Side chains at the interface of a minibinder and a RelE/StbE toxin

The surface covered by the binder lay on a bacterial RelE/StbE family addiction module toxin, where a strand near the N-terminus ran beside the helices that followed it. It combined hydrophobic side chains and exposed strand backbone with serines, lysines and acidic residues. The binder was a helical miniprotein of 72 residues. None of these binders was made or assayed, so all structures and effects on binding are predictions.

Target sequence: MVYQIVILSKAFHSLESLDKLTAKRILDKLSWLSQNFDNITHSPLKDAFSGTYKLRVGEWRVIYSFDVDKRVITVHLIGHRRDIYKLH

Starting binder: SDPAAEFFELLRFFQGERQAGLLKMLLAVVPTLEEKRRVLDELEARVEASDLSPSQKADFLAAIERIRKALQ

A model of the two together, with the target as the first chain:
Amino acid sequence: MVYQIVILSKAFHSLESLDKLTAKRILDKLSWLSQNFDNITHSPLKDAFSGTYKLRVGEWRVIYSFDVDKRVITVHLIGHRRDIYKLH
Amino acid sequence: SDPAAEFFELLRFFQGERQAGLLKMLLAVVPTLEEKRRVLDELEARVEASDLSPSQKADFLAAIERIRKALQ
């Protein structure tokens, strides 16, 4: 089942700040996530990030949540693996 | 391969006002103004021929036109 993707303001601005090749790689992986949503094991986060999941793109991470009934993926944060968990 | 086909399949999954901003980001990897314009023309044709809803088509076409105007 194909999911629609919503990118929240903070994640969108992070994406805009990246070099163009990295930004494209992240967008390609998000498209893959949407198309393969039902067929993958999602990686849940804990504690302050409970209720969200991580998507790995090289050294970069995408923090997302989803609504199965609406078939929507919500992207909350995009950042480097060393920094992303500090943003909360 | 075909940038217009790639951009269509990628952007159709994103909602609302983000399509124009994402299209701008994706076109930045296309090297020349002539190629950018060709990709936009091909993308427009793909959107019109697609099975997207009328509302989805209208939003996508509006995003394409916004970027086309920005290229002058």
């Amino acid at each position: 089942m194909v999911y629609q993707i919503v990118i929240l303001s903070k994640a969108f601005h992070s994406l805009e700040s990246l070099d163009k090749l990295t930004a494209k790689r992240i967008l390609d992986k998000l498209s893959w996530l949407s198309q393969n949503f039902d067929n993958i094991t999602h990686s849940p986060l804990k504690d302050a990030f409970s209720g969200t999941y991580k998507l790995r793109v090289g050294e970069w991470r995408v923090i997302y949540s989803f609504d199965v009934d609406k078939r929507v993926i919500t992207v909350h944060l995009i950042g480097h693996r060393r920094d992303i968990y500090k943003l909360h | 391969s075909d940038p217009a086909a790639e951009f269509f399949e990628l952007l159709r999954f994103f909602q609302g006002e983000r399509q124009a901003g994402l299209l701008k980001m994706l076109l930045a990897v296309v090297p020349t103004l002539e190629e950018k314009r060709r990709v936009l023309d091909e993308l427009e044709a793909r959107v019109e021929a697609s099975d997207l809803s009328p509302s989805q088509k209208a939003d996508f076409l509006a995003a394409i036109e916004r970027i086309r105007k920005a290229l002058q």

In the starting model, the binder's first helix presented E6, L10 and F13 to the target. The next loop laid F14 and Q15 along the target strand, and the second helix supplied R18, L22, M25, L26, A28 and V29. Each step was compared with the parent sequence, meaning the best design up to that point, and mutations were carried forward only when they improved on it.

The first step combined F14L in the loop with M25G in the second helix, and it scored far below the parent sequence. Binder F14 had rested on target I5, I7 and L27, and binder M25 on target F12, L15 and E16. The variant could not be placed reliably on the target. Glycine removes the side chain and tends to destabilize helices, a plausible cause, although the two mutations were not separated.

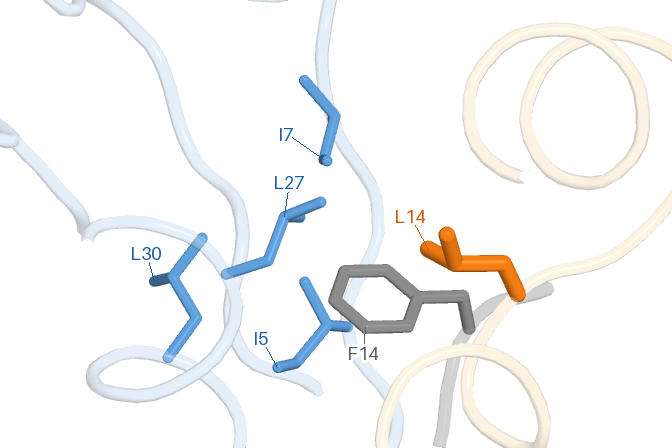
Binder mutation F14L, with the old side chain in gray, the new one in orange, and target I5, I7, L27 and L30 in blue. Only one of the repeated predictions is pictured each time, with dashes for its possible hydrogen bonds; the text goes by what most predictions agree on, which may be fewer bonds.

F13E, at the end of the first helix, was predicted to be deleterious. The phenylalanine had lain against target V2, I5, S31, S34 and Q35, while its backbone formed a hydrogen bond with that of I5. With glutamate, the binding geometry became uncertain. A carboxylate is costly to withdraw from water, which probably made it a poor match for this partly nonpolar patch.

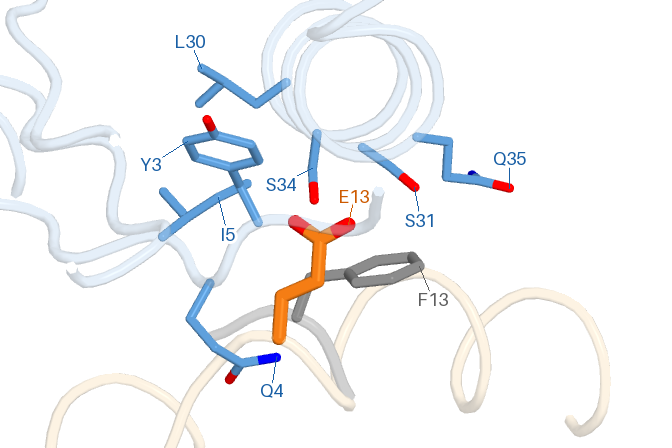
F13E laid onto the earlier design's pose, near target I5, S31, S34 and Q35.

With F14Q, the modelled interaction was essentially unchanged. The ring's contacts with target I5, I7 and L27 gave way to a hydrogen bond from glutamine to the I5 backbone. Nearby contacts shifted too, and binder F13 lost its own backbone bond to I5. The new polar contact may have offset the losses, but F14 stayed in the parent sequence.

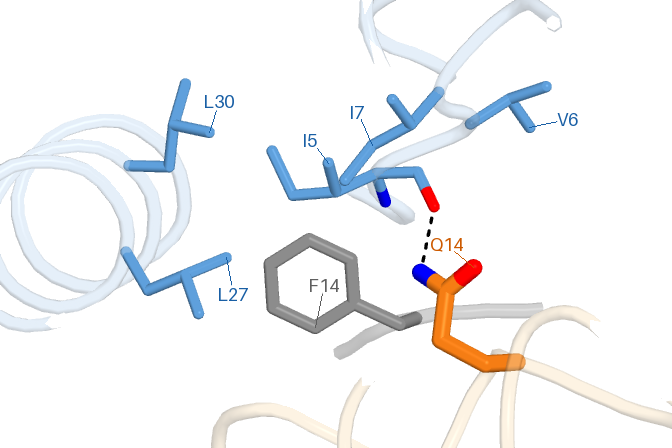
F14Q beside target I5, V6, I7 and L27.

Pairing G21S with L26M in the second helix made the modelled interaction weaker. Binder G21 had only grazed target F12, whereas binder L26 had sat against target K24 and L27. No dependable arrangement emerged for the variant. Serine may have crowded the target, or flexible methionine may have fitted less well than leucine.

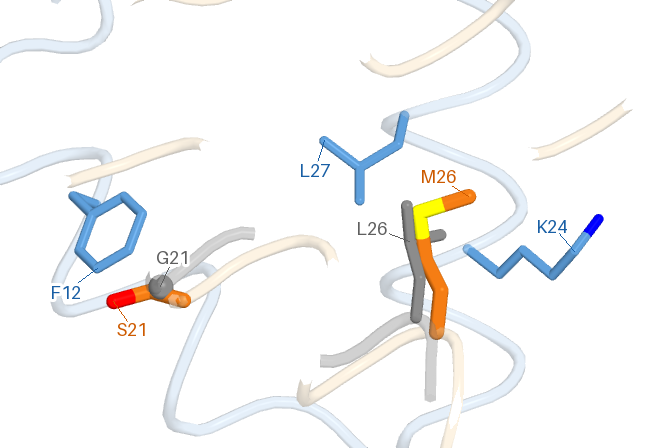
G21S and L26M with target F12, K24 and L27.

R12V in the first helix and V29P in the second were together predicted to be neutral. Binder position 12 had only marginal contact with target Q4 before and after, and proline met target K20 as valine had. Proline often disrupts helices, but here its compact nonpolar ring seemed an adequate substitute.

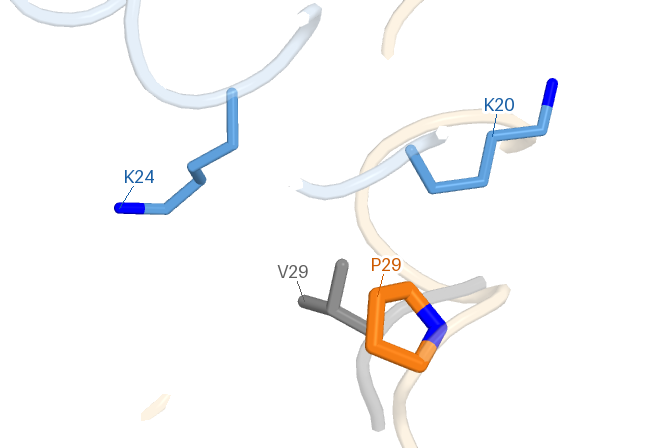
V29P next to target K20 and K24.

E6Q, in the first helix, scored about level with the parent sequence. The glutamate had formed a salt bridge with target K24, but had also been close to the negative charge of target D28. Glutamine only brushed K24. Removing the charge gave up an attraction and a repulsion together, and the two may have cancelled.

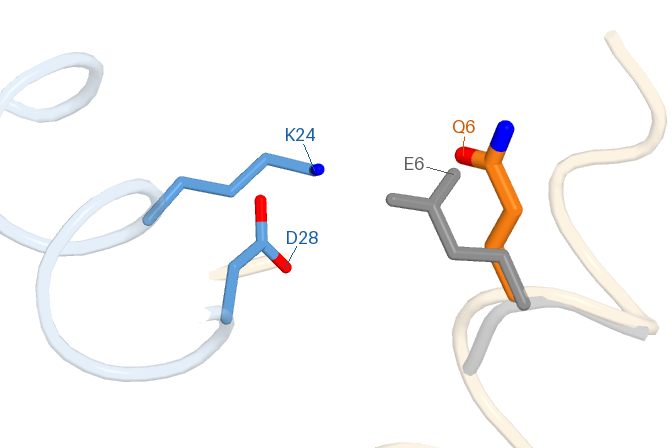
E6Q with target K24 and D28.

A28G, in the second helix, made the modelled interaction stronger and entered the parent sequence. Alanine had leaned on target K20, which glycine hardly reached. The contacts did not explain why losing this methyl group helped.

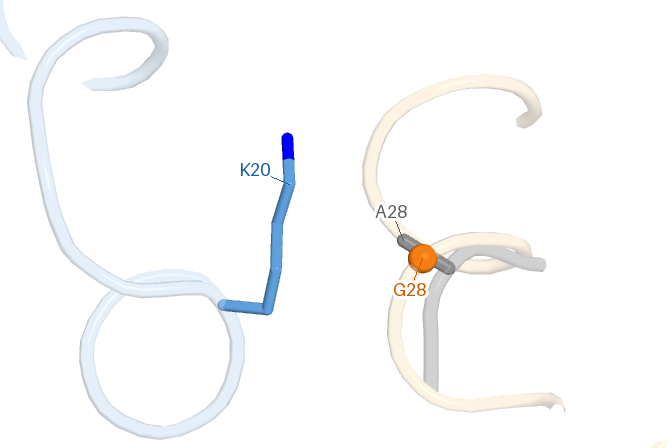
A28G beside target K20.

The next step joined E6D to V29A and scored below the parent sequence. Aspartate at binder position 6 lost the salt bridge to target K24, and alanine at 29 kept only a trace of the contact with target K20. Both side chains were shorter, so lost reach was a likely cause, though either could have dominated. New contacts from binder L10 to target K24 and L27 evidently did not compensate.

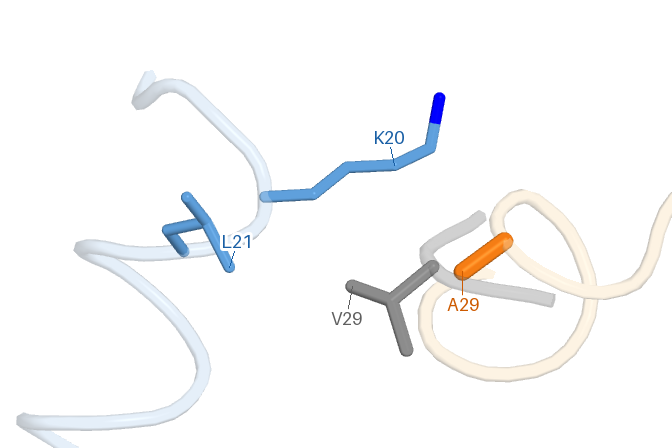
V29A near target K20 and L21.

L10I, in the first helix, was predicted to be strongly beneficial and was carried forward. In the parent sequence, leucine had contacted target D28, whereas isoleucine reached both L27 and D28. Binder E9 gained a backbone hydrogen bond to target S31, and binder E6 was no longer close to the like charge of D28, although binder L22 lost contact with target I7. Isoleucine branches nearer the backbone than leucine, and that shape may have let the helix settle more favorably.

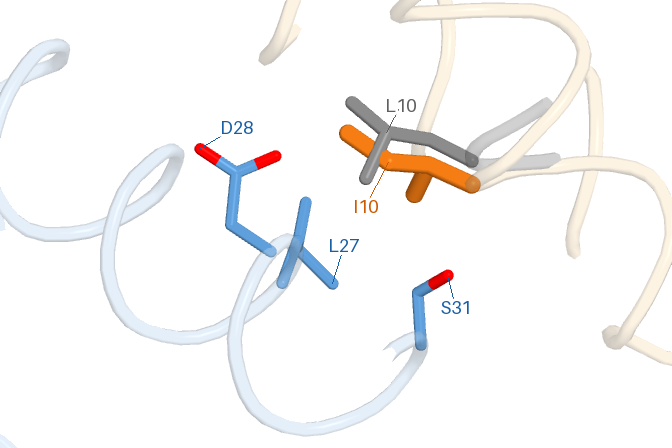
L10I with target L27, D28 and S31.

After D59S, in the fourth helix, the modelled interaction got weaker. Neither residue made lasting contact with the target, and the only interface change was that binder L22 regained target I7. The contacts left this result unexplained.

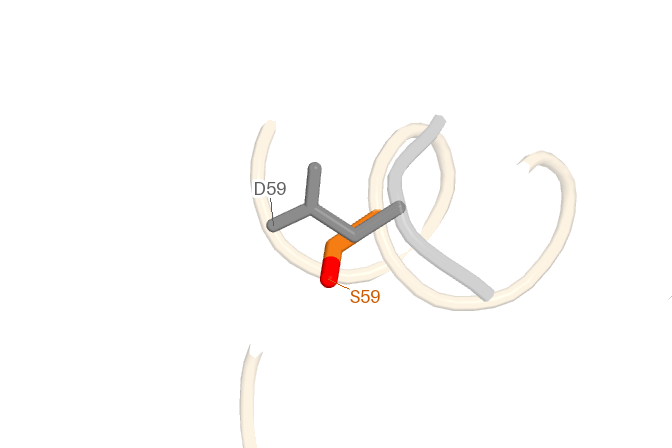
D59S, with no target residue close enough to be drawn.

R18V in the second helix, together with S53P in a loop, scored below the parent sequence. Binder R18 had formed a hydrogen bond to the backbone of target I7 and lain against target F12, and valine scarcely reached either. Among other shifts, the bond from binder E9 to target S31 disappeared. Losing the long donor side chain was a reasonable explanation, but the proline, though away from the interface, could have affected the fold.

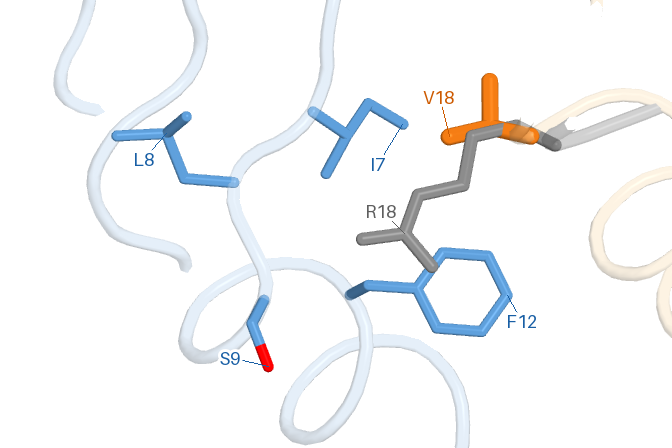
R18V facing target I7, L8, S9 and F12.

F13L and M25I together scored above the parent sequence, and both were kept. Binder L13 preserved the backbone bond to target I5 and the contacts with I5, S31 and S34, giving up V2 and Q35. Binder I25 stayed on target L15 and E16 but left F12. Meanwhile binder I10 drew back from target L27 and D28, and binder E9 lost its bond to S31. The aliphatic replacements may have fitted more comfortably, but the contacts alone did not account for the gain, and neither mutation could be credited separately.

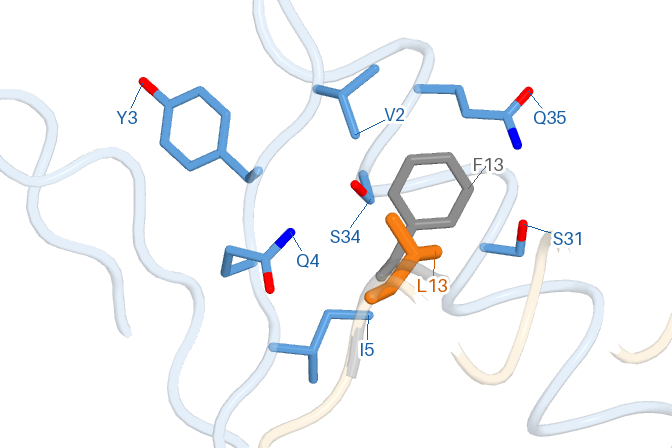
F13L among target V2, I5, S31, S34 and Q35.

R18G was predicted to be deleterious. In this parent sequence, the arginine had hydrogen bonds to target S9 and the I7 backbone, and also lay along I7 and F12. Glycine retained only a glancing contact with F12. This single mutation agreed with the earlier valine variant, suggesting that the site favored a long side chain able to donate hydrogen bonds.

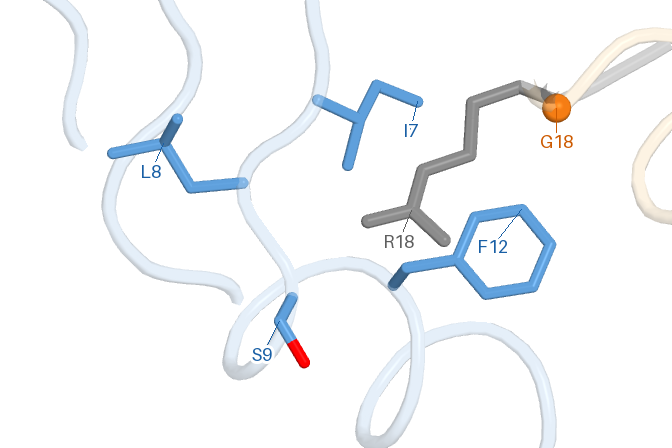
R18G with target I7, L8, S9 and F12.

The modelled interaction got weaker with V29D. Valine had nestled against target K20, L21 and K24, while aspartate held no stable contact. Nearby lysines do not guarantee a salt bridge. Their hydrocarbon stems, together with L21, probably offered a nonpolar surface ill suited to a short, charged side chain.

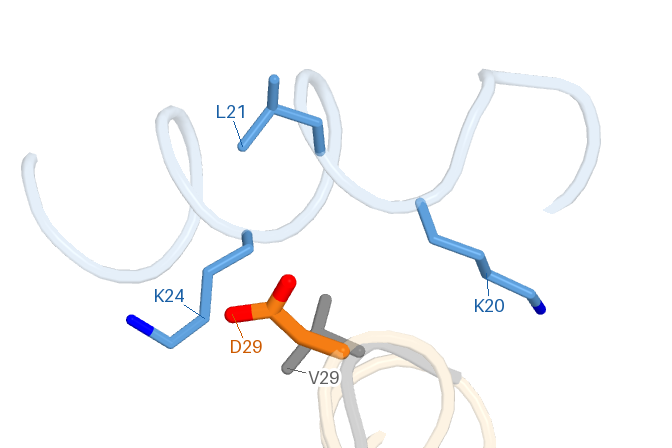
V29D near target K20, L21 and K24.

V29L was predicted to be neutral. Leucine met the same target residues as valine, K20, L21 and K24, and binder I10 picked up contacts with target K24 and L27. The site appeared to accept a larger nonpolar group without rewarding it, so valine remained.

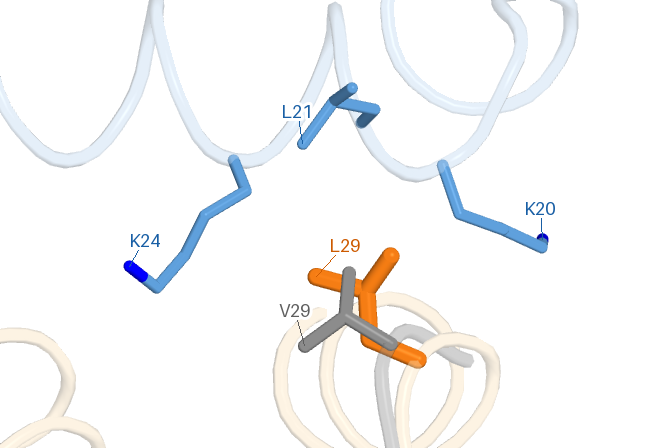
V29L near target K20, L21 and K24.

Combining I10Q and L13K in the first helix made the modelled interaction much weaker. Binder I10 had been in light contact with target L27, D28 and S31, and glutamine formed a hydrogen bond to D28. Lysine kept the backbone bond to target I5, added a hydrogen bond to S31 and reached V2 and Q35, but lost leucine's packing against I5. Binder R18 also lost its bond to target S9 and its packing against I7. The added hydrogen bonds, including one from binder Q15 to target I5, may not have repaid the cost of taking polar groups out of water.

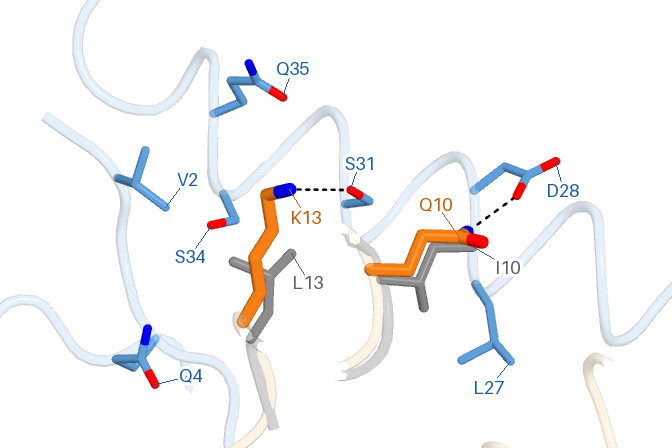
I10Q and L13K with target V2, L27, D28, S31, S34 and Q35.

F14H, in the loop, scored about the same as the parent sequence. Histidine kept the contacts with target I5 and I7 but not L27. Binder L22 gained target I7, while binder R18 lost its packing there and its bond to target S9. As with glutamine earlier, position 14 seemed to tolerate a polar residue that still engaged the strand.

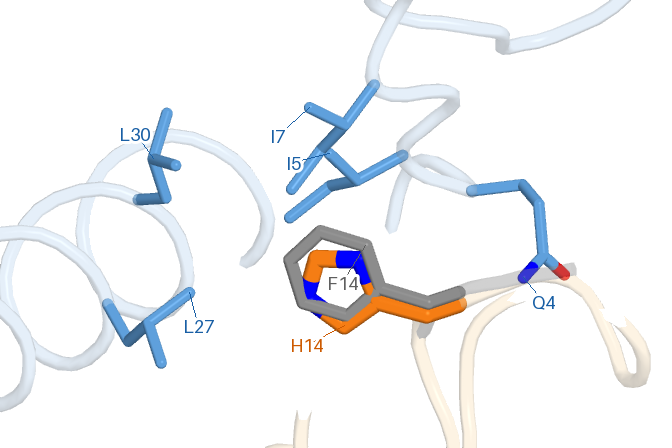
F14H beside target Q4, I5, I7 and L27.

The best design overall carried L10I, F13L, M25I and A28G. It scored far above the starting binder, and its interface was predicted with confidence.

Final binder: SDPAAEFFEILRLFQGERQAGLLKILLGVVPTLEEKRRVLDELEARVEASDLSPSQKADFLAAIERIRKALQ

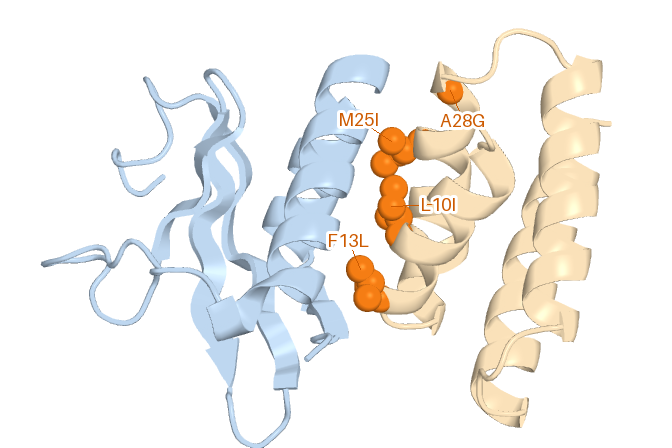
The final complex, with the target in pale blue, the binder in pale orange, and the side chains that differ from the start as orange spheres.

Along the target strand, the predictions favored a nonpolar residue at binder position 13, lying against target I5, S31 and S34 with its backbone bonded to I5. They also favored arginine at 18, reaching target I7, S9 and F12. Between these, binder Q15 met target V6, and position 14 accepted phenylalanine, histidine or glutamine.

Across the target helices, the predictions favored aliphatic side chains. Isoleucine at binder position 10 gave the one large gain from a single mutation, although its final contacts were light. Binder L22, I25 and L26 covered target F12, L15, E16, K24 and L27, but none was varied alone. Position 29 suited valine or leucine, glycine was preferred to alanine at 28, and the salt bridge from binder E6 appeared dispensable.

The changes to avoid, by these predictions, were acidic residues at binder positions 13 and 29, shortening R18, and serine in place of the distant D59. With less certainty, because they came in pairs, the same applied to I10Q with L13K, F14L with M25G, G21S with L26M, and E6D with V29A.